The target is a nuclear transport factor 2 family protein from Actinomycetota.

Target sequence, possibly a single domain of the protein: MAKEHPNVMIAREGFEAFEKGDMGWMDEHLSDDVVWHVGGNSKWAGAYEGKAKVLDMFVRQTQAMGSSPDVDIHDILGNDEHVVTLGTARATGPDGSSAEWKYVQVFHIKDGKAVEVWGMAENDAAVDPFLDRLPG

Starting nanobody binder, numbered sequentially along its chain: QVQLQESGGGLVQPGGSLRLSCAASGTTLSILFVGWYRQAPGKERELVASIVFGPYITYAESVEGRFTISRDNVKNTLYLQMNSLKPEDTAMYYCRDGGGLSWGQGTQVTVSS

Predicted structure:
Amino acid sequence: MAKEHPNVMIAREGFEAFEKGDMGWMDEHLSDDVVWHVGGNSKWAGAYEGKAKVLDMFVRQTQAMGSSPDVDIHDILGNDEHVVTLGTARATGPDGSSAEWKYVQVFHIKDGKAVEVWGMAENDAAVDPFLDRLPG
Amino acid sequence: QVQLQESGGGLVQPGGSLRLSCAASGTTLSILFVGWYRQAPGKERELVASIVFGPYITYAESVEGRFTISRDNVKNTLYLQMNSLKPEDTAMYYCRDGGGLSWGQGTQVTVSS
């Protein structure tokens, strides 16, 4: 069996931390100048520049949903410069609406820190309407 | 599966105080999101206060300075201390655990003279 690349192991730890609501991983493994791209065409879509703004975005999205997405990781692949995660996310909003979508998340890694992240759904039409219904 | 039971509601005069409790069973309350919502007749359910990712507490503007959210992890219970109550605070109050996507059954708060 091939060993997992260290960057893949770090990313796996990040998803485990996020599931528990532990933001310590982001504080440790995102660069201060990280740019996080939220894909699609919802009101949440766009580039979030800087670690503080990225953390704020996740806090506000969680408040709007009254939850966080439940994620099933299919695979995590990576090398010295990039990590790519493949999975399925599920989310339910406070009004009982829900969405399930396949996604790809790409991390650009320098010196063990994510400097840029892209999150992309397989089909924006499966998730954008759900995100647009969220308060805020 | 987390199960939630709200209590502590009741009838109170303007300016009074109430403390709502939300006891959780089945599993521990989420670190991701716990919160209090309220719904007045004919209105949509609105977020009143939340604790997100552990330390991040947020209040609706209409209750800031008057309401305090807290949690007791030993008792597995979420609280809402409501001071200086106004008639517009009259609503059914619900707690939510976002880790299990659960709602409680609600507790009625009525503020009237």
């Amino acid at each position: 069996m091939a060993k997992e690349h260290p960057n893949v192991m770090i990313a796996r730890e990040g998803f485990e931390a996020f599931e528990k609501g532990d933001m310590g991983w982001m504080d440790e493994h995102l660069s201060d100048d990280v740019v996080w791209h939220v894909g699609g065409n919802s009101k949440w879509a766009g580039a979030y520049e800087g670690k503080a703004k990225v953390l704020d975005m996740f806090v506000r999205q969680t408040q709007a949903m009254g939850s966080s997405p439940d994620v099933d990781i299919h695979d995590i692949l990576g090398n010295d410069e990039h990590v790519v995660t493949l999975g399925t996310a599920r989310a339910t909003g406070p009004d009982g609406s829900s969405a399930e979508w396949k996604y790809v998340q790409v991390f650009h890694i320098k010196d063990g820190k994510a400097v840029e992240v892209w999150g992309m759904a397989e089909n924006d039409a499966a998730v954008d309407p759900f995100l647009d219904r969220l308060p805020g | 599966q987390v199960q939630l039971q709200e209590s502590g509601g009741g009838l109170v005069q303007p300016g009074g105080s109430l403390r709502l409790s939300c006891a959780a069973s089945g599993t521990t309350l989420s670190i991701l999101f716990v919160g209090w919502y309220r719904q007045a007749p004919g209105k949509e359910r609105e977020l009143v206060a939340s604790i997100v990712f552990g330390p991040y507490i947020t209040y609706a503007e209409s209750v800031e300075g008057r309401f305090t959210i807290s949690r007791d992890n030993v008792k597995n219970t979420l609280y809402l201390q409501m001071n200086s109550l106004k008639p517009e605070d009259t609503a059914m109050y619900y707690c939510r655990d976002g880790g299990g996507l659960s709602w409680g059954q609600g507790t009625q708060v009525t503020v009237s003279s």

All structures and shifts in binding described here were predicted by computation, not measured.

Trial 1 changed Ile31→Pro in the binder's CDR1 and was predicted to boost binding. The isoleucine had rested against target Gly21, whereas the proline met the neighbouring Lys20, and binder Leu32 lost its own contact with Gly21. These contacts alone did not explain the gain, though proline restricts the backbone and may have steadied the loop. This design became the template, the running best on which further changes were made.

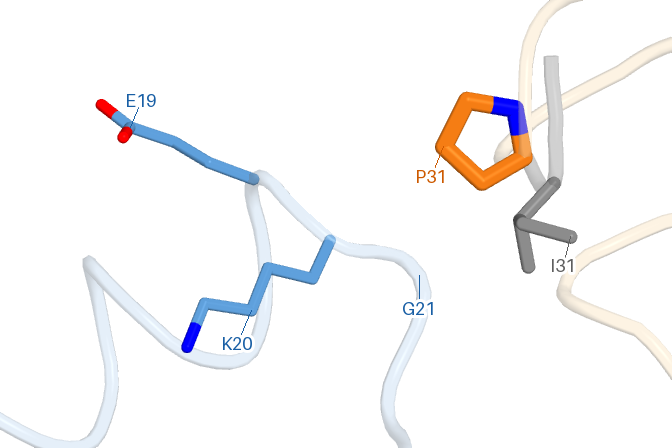
Ile31→Pro beside target Glu19, Lys20 and Gly21, with the old side chain in gray, the new one in orange and the target's residues in blue. Each close-up shows one of several predicted models, with close polar atoms joined by dashes; some don't hold up in repeat predictions, and the text doesn't count them.

Trial 2 combined Leu32→Asn in CDR1 with Gly100→Thr in CDR3, and computed binding went up. In the template, Leu32 had simply leaned on target Ser68. Asparagine kept that contact and added hydrogen bonds to Ser68 and to the backbone of target Phe18 and Gly21. An amide can both donate and accept hydrogen bonds, which suits a site lined with exposed backbone and a hydroxyl. Binder position 100 had no lasting target contact before or after, so Asn32 was the likelier contributor, although it was not tested alone. Both changes were carried forward.

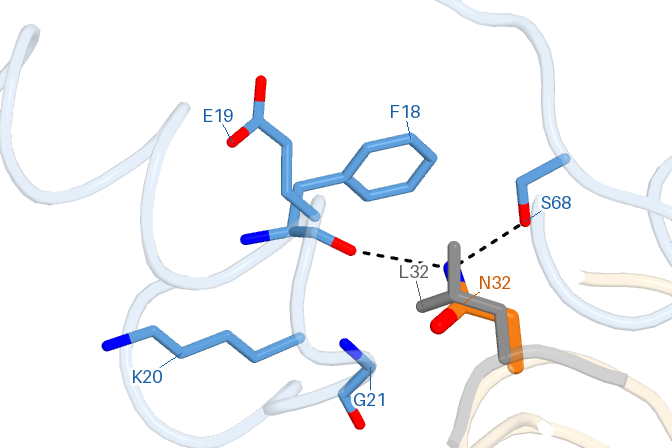
Leu32→Asn among target Phe18, Glu19, Lys20, Gly21 and Ser68.

In trial 3, Phe33→Ser in CDR1 and Ser50→His in CDR2 were predicted to diminish binding greatly. The Phe33 ring had covered target Thr62, Gln63 and Gly66, where a helix gives way to a loop, while Ser50 had only grazed Gln63. The variant could not be placed reliably on the target. Serine probably left the ring's space unfilled, and histidine may have crowded Gln63. The template was kept.

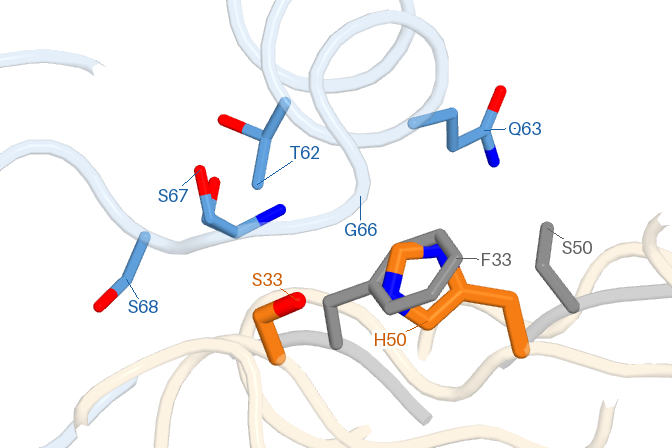
Phe33→Ser and Ser50→His near target Thr62, Gln63 and Gly66.

Trial 4 paired Thr58→Gly in CDR2 with Arg96→Met in CDR3, and computed binding went down. Glycine gave up the threonine's hydrogen bond to target Gln63 and most of its contact there. Methionine still lay against target Gly66 but could not replace the arginine's hydrogen bond to that backbone. Binder Asn32 also lost its bond to target Phe18. Any of these losses could have mattered, and neither change was retained.

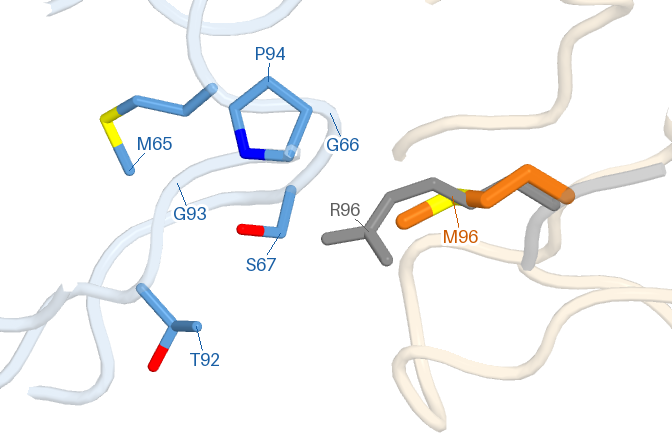
Arg96→Met beside target Met65, Gly66, Thr92 and Pro94.

With Thr58→Phe in CDR2 and Leu101→Gly in CDR3, trial 5 was predicted to boost binding. The binder's new Phe58 lay against target Gln63 without the threonine's hydrogen bond, which suggested that the bond was dispensable when a broad ring covered the glutamine. Gly101 kept little of the leucine's contact with target Thr92.

Elsewhere, binder Arg96 gained hydrogen bonds to target Thr92 and the backbone of Met65, and binder Gly98 formed a backbone-to-backbone hydrogen bond with target Ser68. Removing the leucine may have let CDR3 settle closer, but the effects of the two changes could not be separated. Both entered the template.

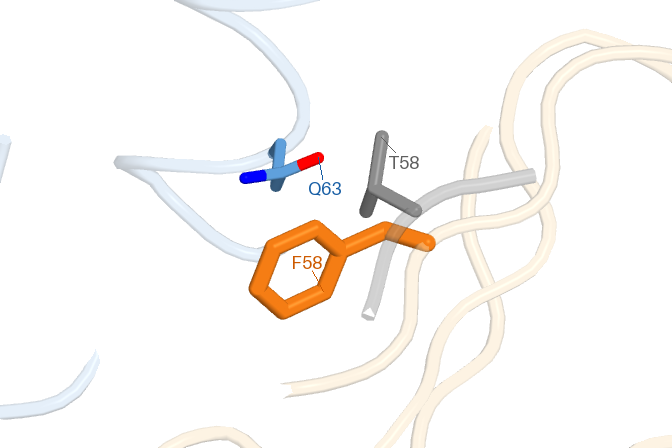
Thr58→Phe next to target Gln63.

Trial 6 made the adjacent CDR1 changes Asn32→Gln and Phe33→Asn, and computed binding fell sharply. No dependable model of the complex emerged. Glutamine carries the same amide as asparagine on a longer arm, which may have overshot the hydrogen-bonding partners at target Phe18, Gly21 and Ser68. Meanwhile, a small polar side chain at position 33 was unlikely to replace the ring over target Thr62, Gln63 and Gly66. The template stayed as it was.

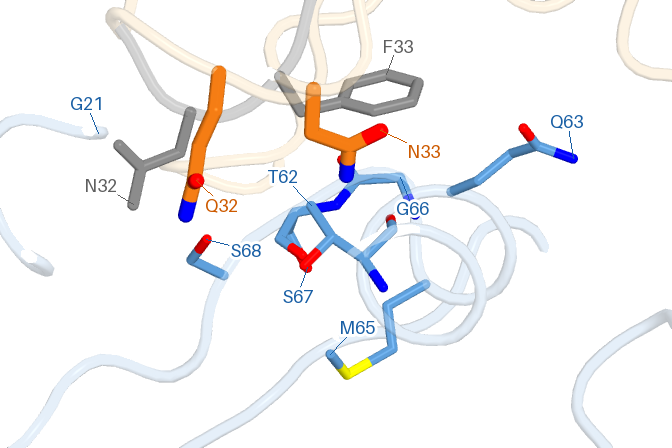
Asn32→Gln and Phe33→Asn laid onto the earlier design's pose, near target Gly21, Thr62, Gln63, Gly66 and Ser68.

Phe33→Leu and Ser50→Phe, in trial 7, were predicted to diminish binding severely, and the binder's placement became uncertain. Leucine preserved the hydrophobic character of position 33 but not its flat face. At position 50, a bulky ring may not have fitted where serine had just brushed target Gln63. Both changes were dropped.

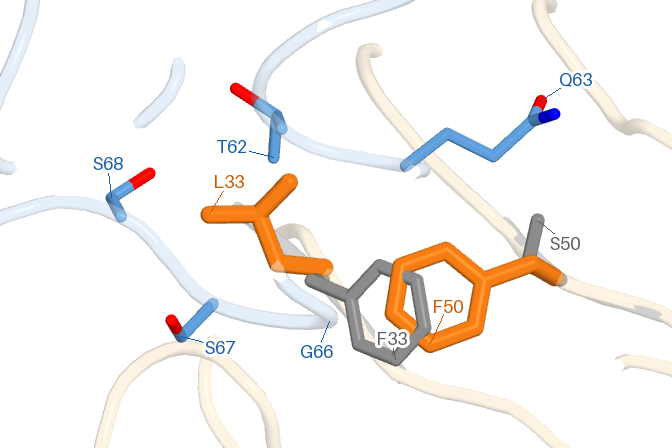
Phe33→Leu and Ser50→Phe superimposed on the earlier design's pose, with target Thr62, Gln63 and Gly66.

Trial 8 joined Phe33→Leu to Tyr56→Arg in CDR2, and computed binding went far down. Tyr56 had sat against target Val59, a nonpolar helix residue that offers a charged arginine little. With no trustworthy structure for the variant, the cause remained open, although the recurrence of Leu33 cast suspicion on the loss of the ring. The template was unchanged.

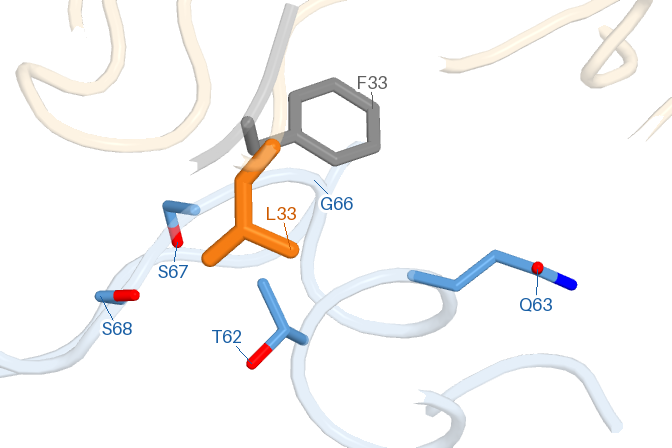
Phe33→Leu laid onto the earlier design's pose, facing target Thr62, Gln63 and Gly66.

In trial 9, the CDR3 changes Gly98→Asp and Thr100→Gln brought a large drop in computed binding. Gly98 had bonded through its backbone to target Ser68, while Thr100 had scarcely reached target Thr92. The variant had no well-defined position on the target. Glycine permits close approaches and unusual backbone angles, so adding a charged side chain there was a plausible cause. Neither change was kept.

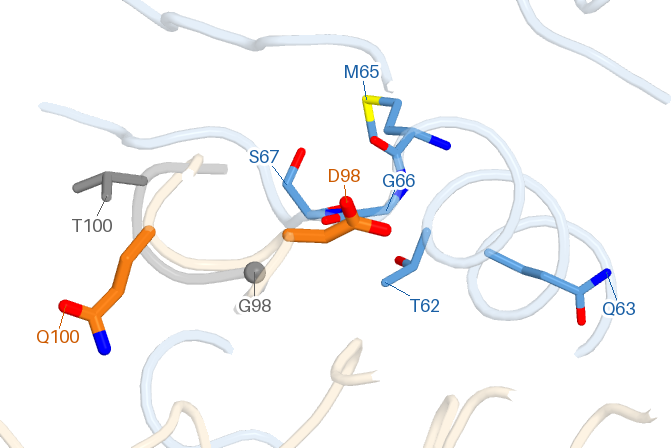
Gly98→Asp and Thr100→Gln overlaid on the earlier design's pose, near target Thr62, Gln63, Met65, Gly66 and Ser67.

Trial 10 introduced Asp97→Ser and Gly101→Asn, also in CDR3, and was predicted to diminish binding. Position 97 lost a faint contact with target Gly66, and Asn101 touched target Thr92 as lightly as glycine had. More tellingly, the backbone bond between binder Gly98 and target Ser68 disappeared. Residues that hardly met the target thus appeared to matter by shaping the loop. The template was retained.

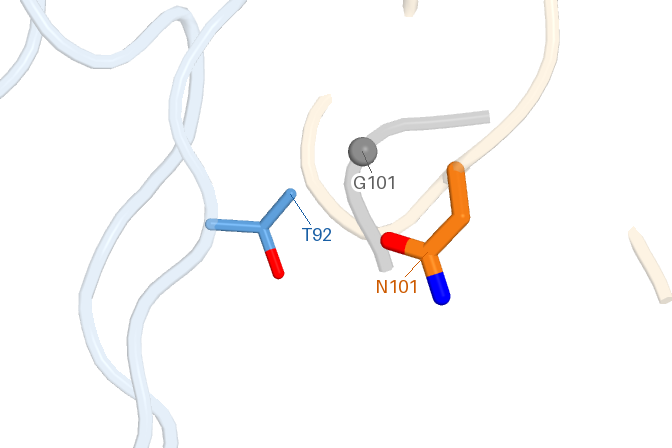
Gly101→Asn beside target Thr92.

When trial 11 combined Phe33→Leu with Val52→Asn in CDR2, computed binding went down steeply. Val52 had nestled against target Val59, Thr62 and Gln63, sharing part of that helix surface with Phe33. New contacts could not be assigned with confidence, but losing the ring and making its neighbour polar probably disrupted a continuous nonpolar patch on the binder. The pair was discarded.

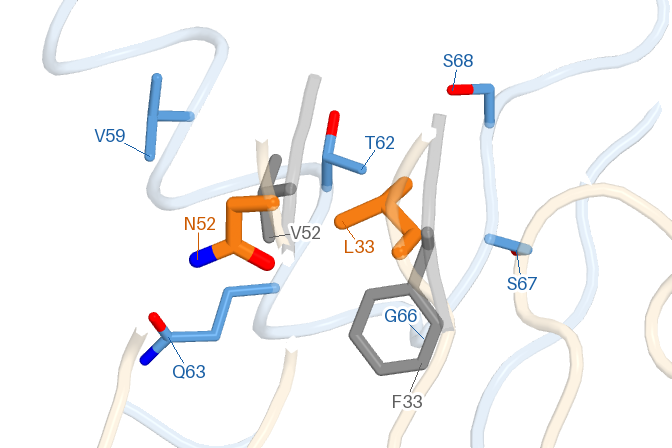
Phe33→Leu and Val52→Asn laid onto the earlier design's pose, against target Val59, Thr62, Gln63 and Gly66.

Trial 12, with the binder changes Phe58→Leu and Gly98→Tyr, was predicted to diminish binding greatly and yielded no reliable complex. Leucine offered target Gln63 less surface than the ring had. Tyrosine, like aspartate before it, put a side chain where glycine had approached target Ser68, consistent with a lack of room there, though neither replacement was tested alone. The template stood.

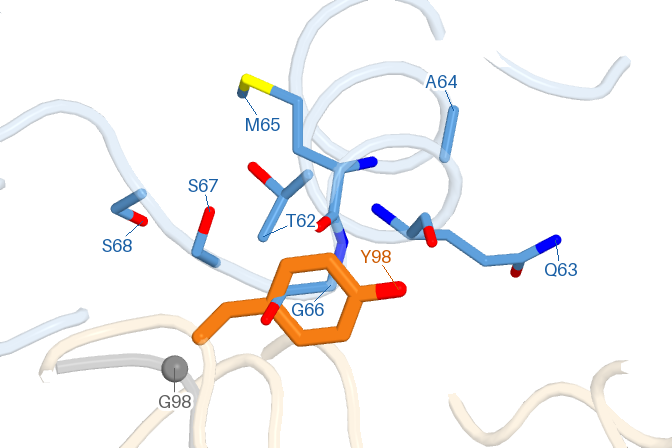
Gly98→Tyr superimposed on the earlier design's pose, along the target stretch from Thr62 to Ser68.

Asn32→Tyr and Ser50→Phe came together in trial 13, and computed binding dropped a long way. The binder could not be positioned with any certainty. Tyrosine was probably too large to reproduce the asparagine's bridge from target Phe18 and Gly21 to Ser68, and Phe50 may again have crowded target Gln63. Neither change went forward.

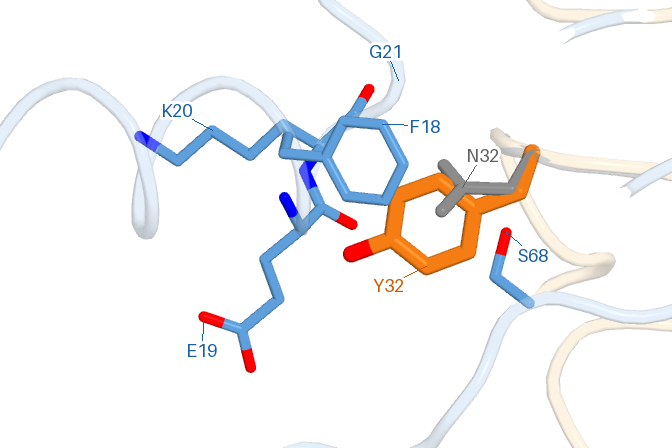
Asn32→Tyr overlaid on the earlier design's pose, among target Phe18, Glu19, Lys20, Gly21 and Ser68.

Trial 14 changed Phe33→Trp in CDR1 and Phe53→Tyr in CDR2, which was predicted to diminish binding sharply. Binder Phe53 had occupied a largely hydrophobic site formed by target Phe18, Gly21, Met23, Phe58, Val59 and Thr62. Although both replacements were aromatic, no convincing arrangement of the complex was found. Burying a tyrosine hydroxyl without a partner is costly, and tryptophan may have been too large for the space over target Thr62, Gln63 and Gly66. The template kept both phenylalanines.

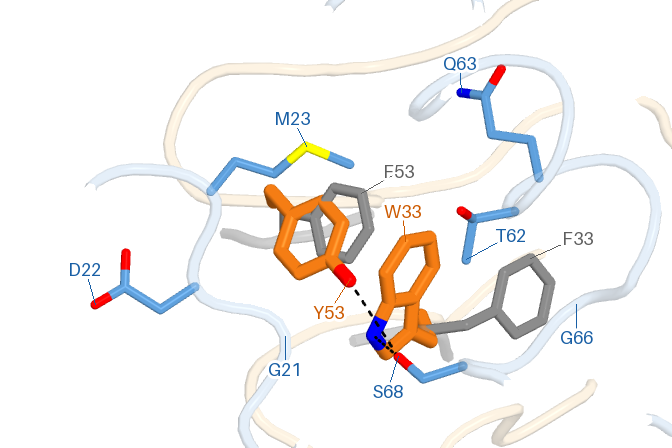
Phe53→Tyr and Phe33→Trp with target Gly21, Met23, Thr62, Gln63 and Gly66.

In trial 15, Tyr56→Lys in CDR2 and Asp97→Asn in CDR3 sent computed binding far down. The binder was modelled in a different pose, with Lys56 hydrogen-bonded to the backbone of target Glu19, whereas tyrosine had rested on target Val59. Asn97 lost the aspartate's marginal contact with target Gly66. The new bond apparently did not make up for leaving the earlier arrangement, and the changes were set aside.

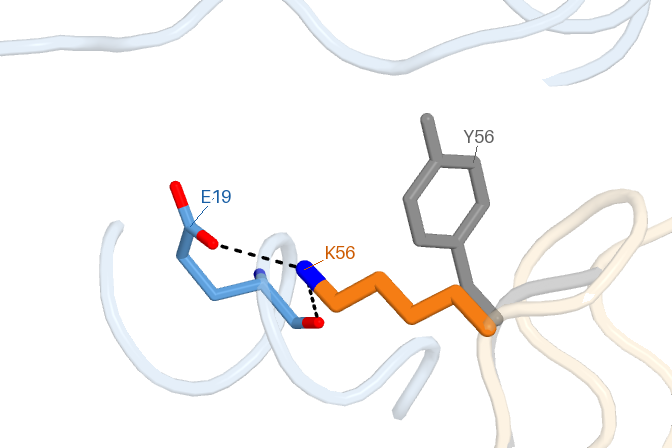
Tyr56→Lys beside target Glu19, with the old binder laid onto the new pose.

The best design overall was the template from trial 5, carrying Ile31→Pro, Leu32→Asn, Thr58→Phe, Gly100→Thr and Leu101→Gly. Its computed binding was far above that of the starting nanobody, and its interface was predicted with confidence.

Final sequence: QVQLQESGGGLVQPGGSLRLSCAASGTTLSPNFVGWYRQAPGKERELVASIVFGPYIFYAESVEGRFTISRDNVKNTLYLQMNSLKPEDTAMYYCRDGGTGSWGQGTQVTVSS

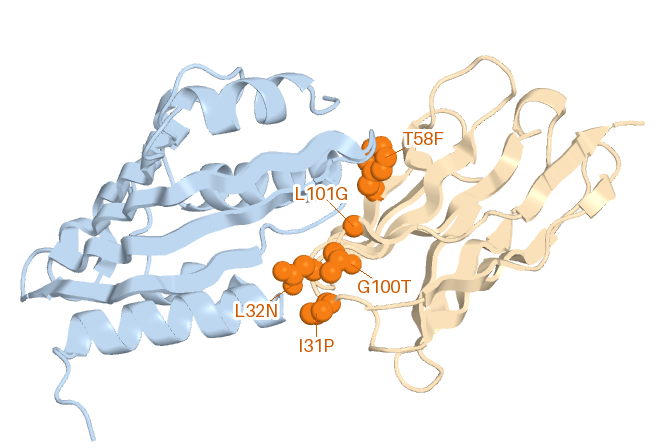
The whole final complex, with the target in pale blue, the binder in pale orange and the side chains that differ from the start as orange spheres.

Against this target, the predictions favored a closely fitted nonpolar core: binder Phe53 in the hydrophobic site around target Phe18, Met23 and Phe58, with binder Phe33, Val52, Tyr56 and Phe58 along the helix bearing target Val59, Thr62 and Gln63. The binder's framework extended this surface, with Leu47 on target Gln63 and Tyr37 and Trp103 on target Pro94. Around the core, they favored hydrogen bonds to the target's backbone: a short amide at binder position 32, next to Pro31, for target Phe18 and Gly21; an arginine at 96 for target Met65 and Gly66; and a glycine at 98 for target Ser68, perhaps helped by glycine at 101.

The disfavored changes all came in pairs, so the case against each is an inference. With that caveat, the predictions argued against replacing binder Phe33 with anything smaller or larger, adding polarity at 52 or 53, placing a positive charge at 56, enlarging 32 or 50, stripping the side chain from 58 or the hydrogen bonds from 96, and altering Gly98 or the CDR3 residues that appeared to hold it against the target.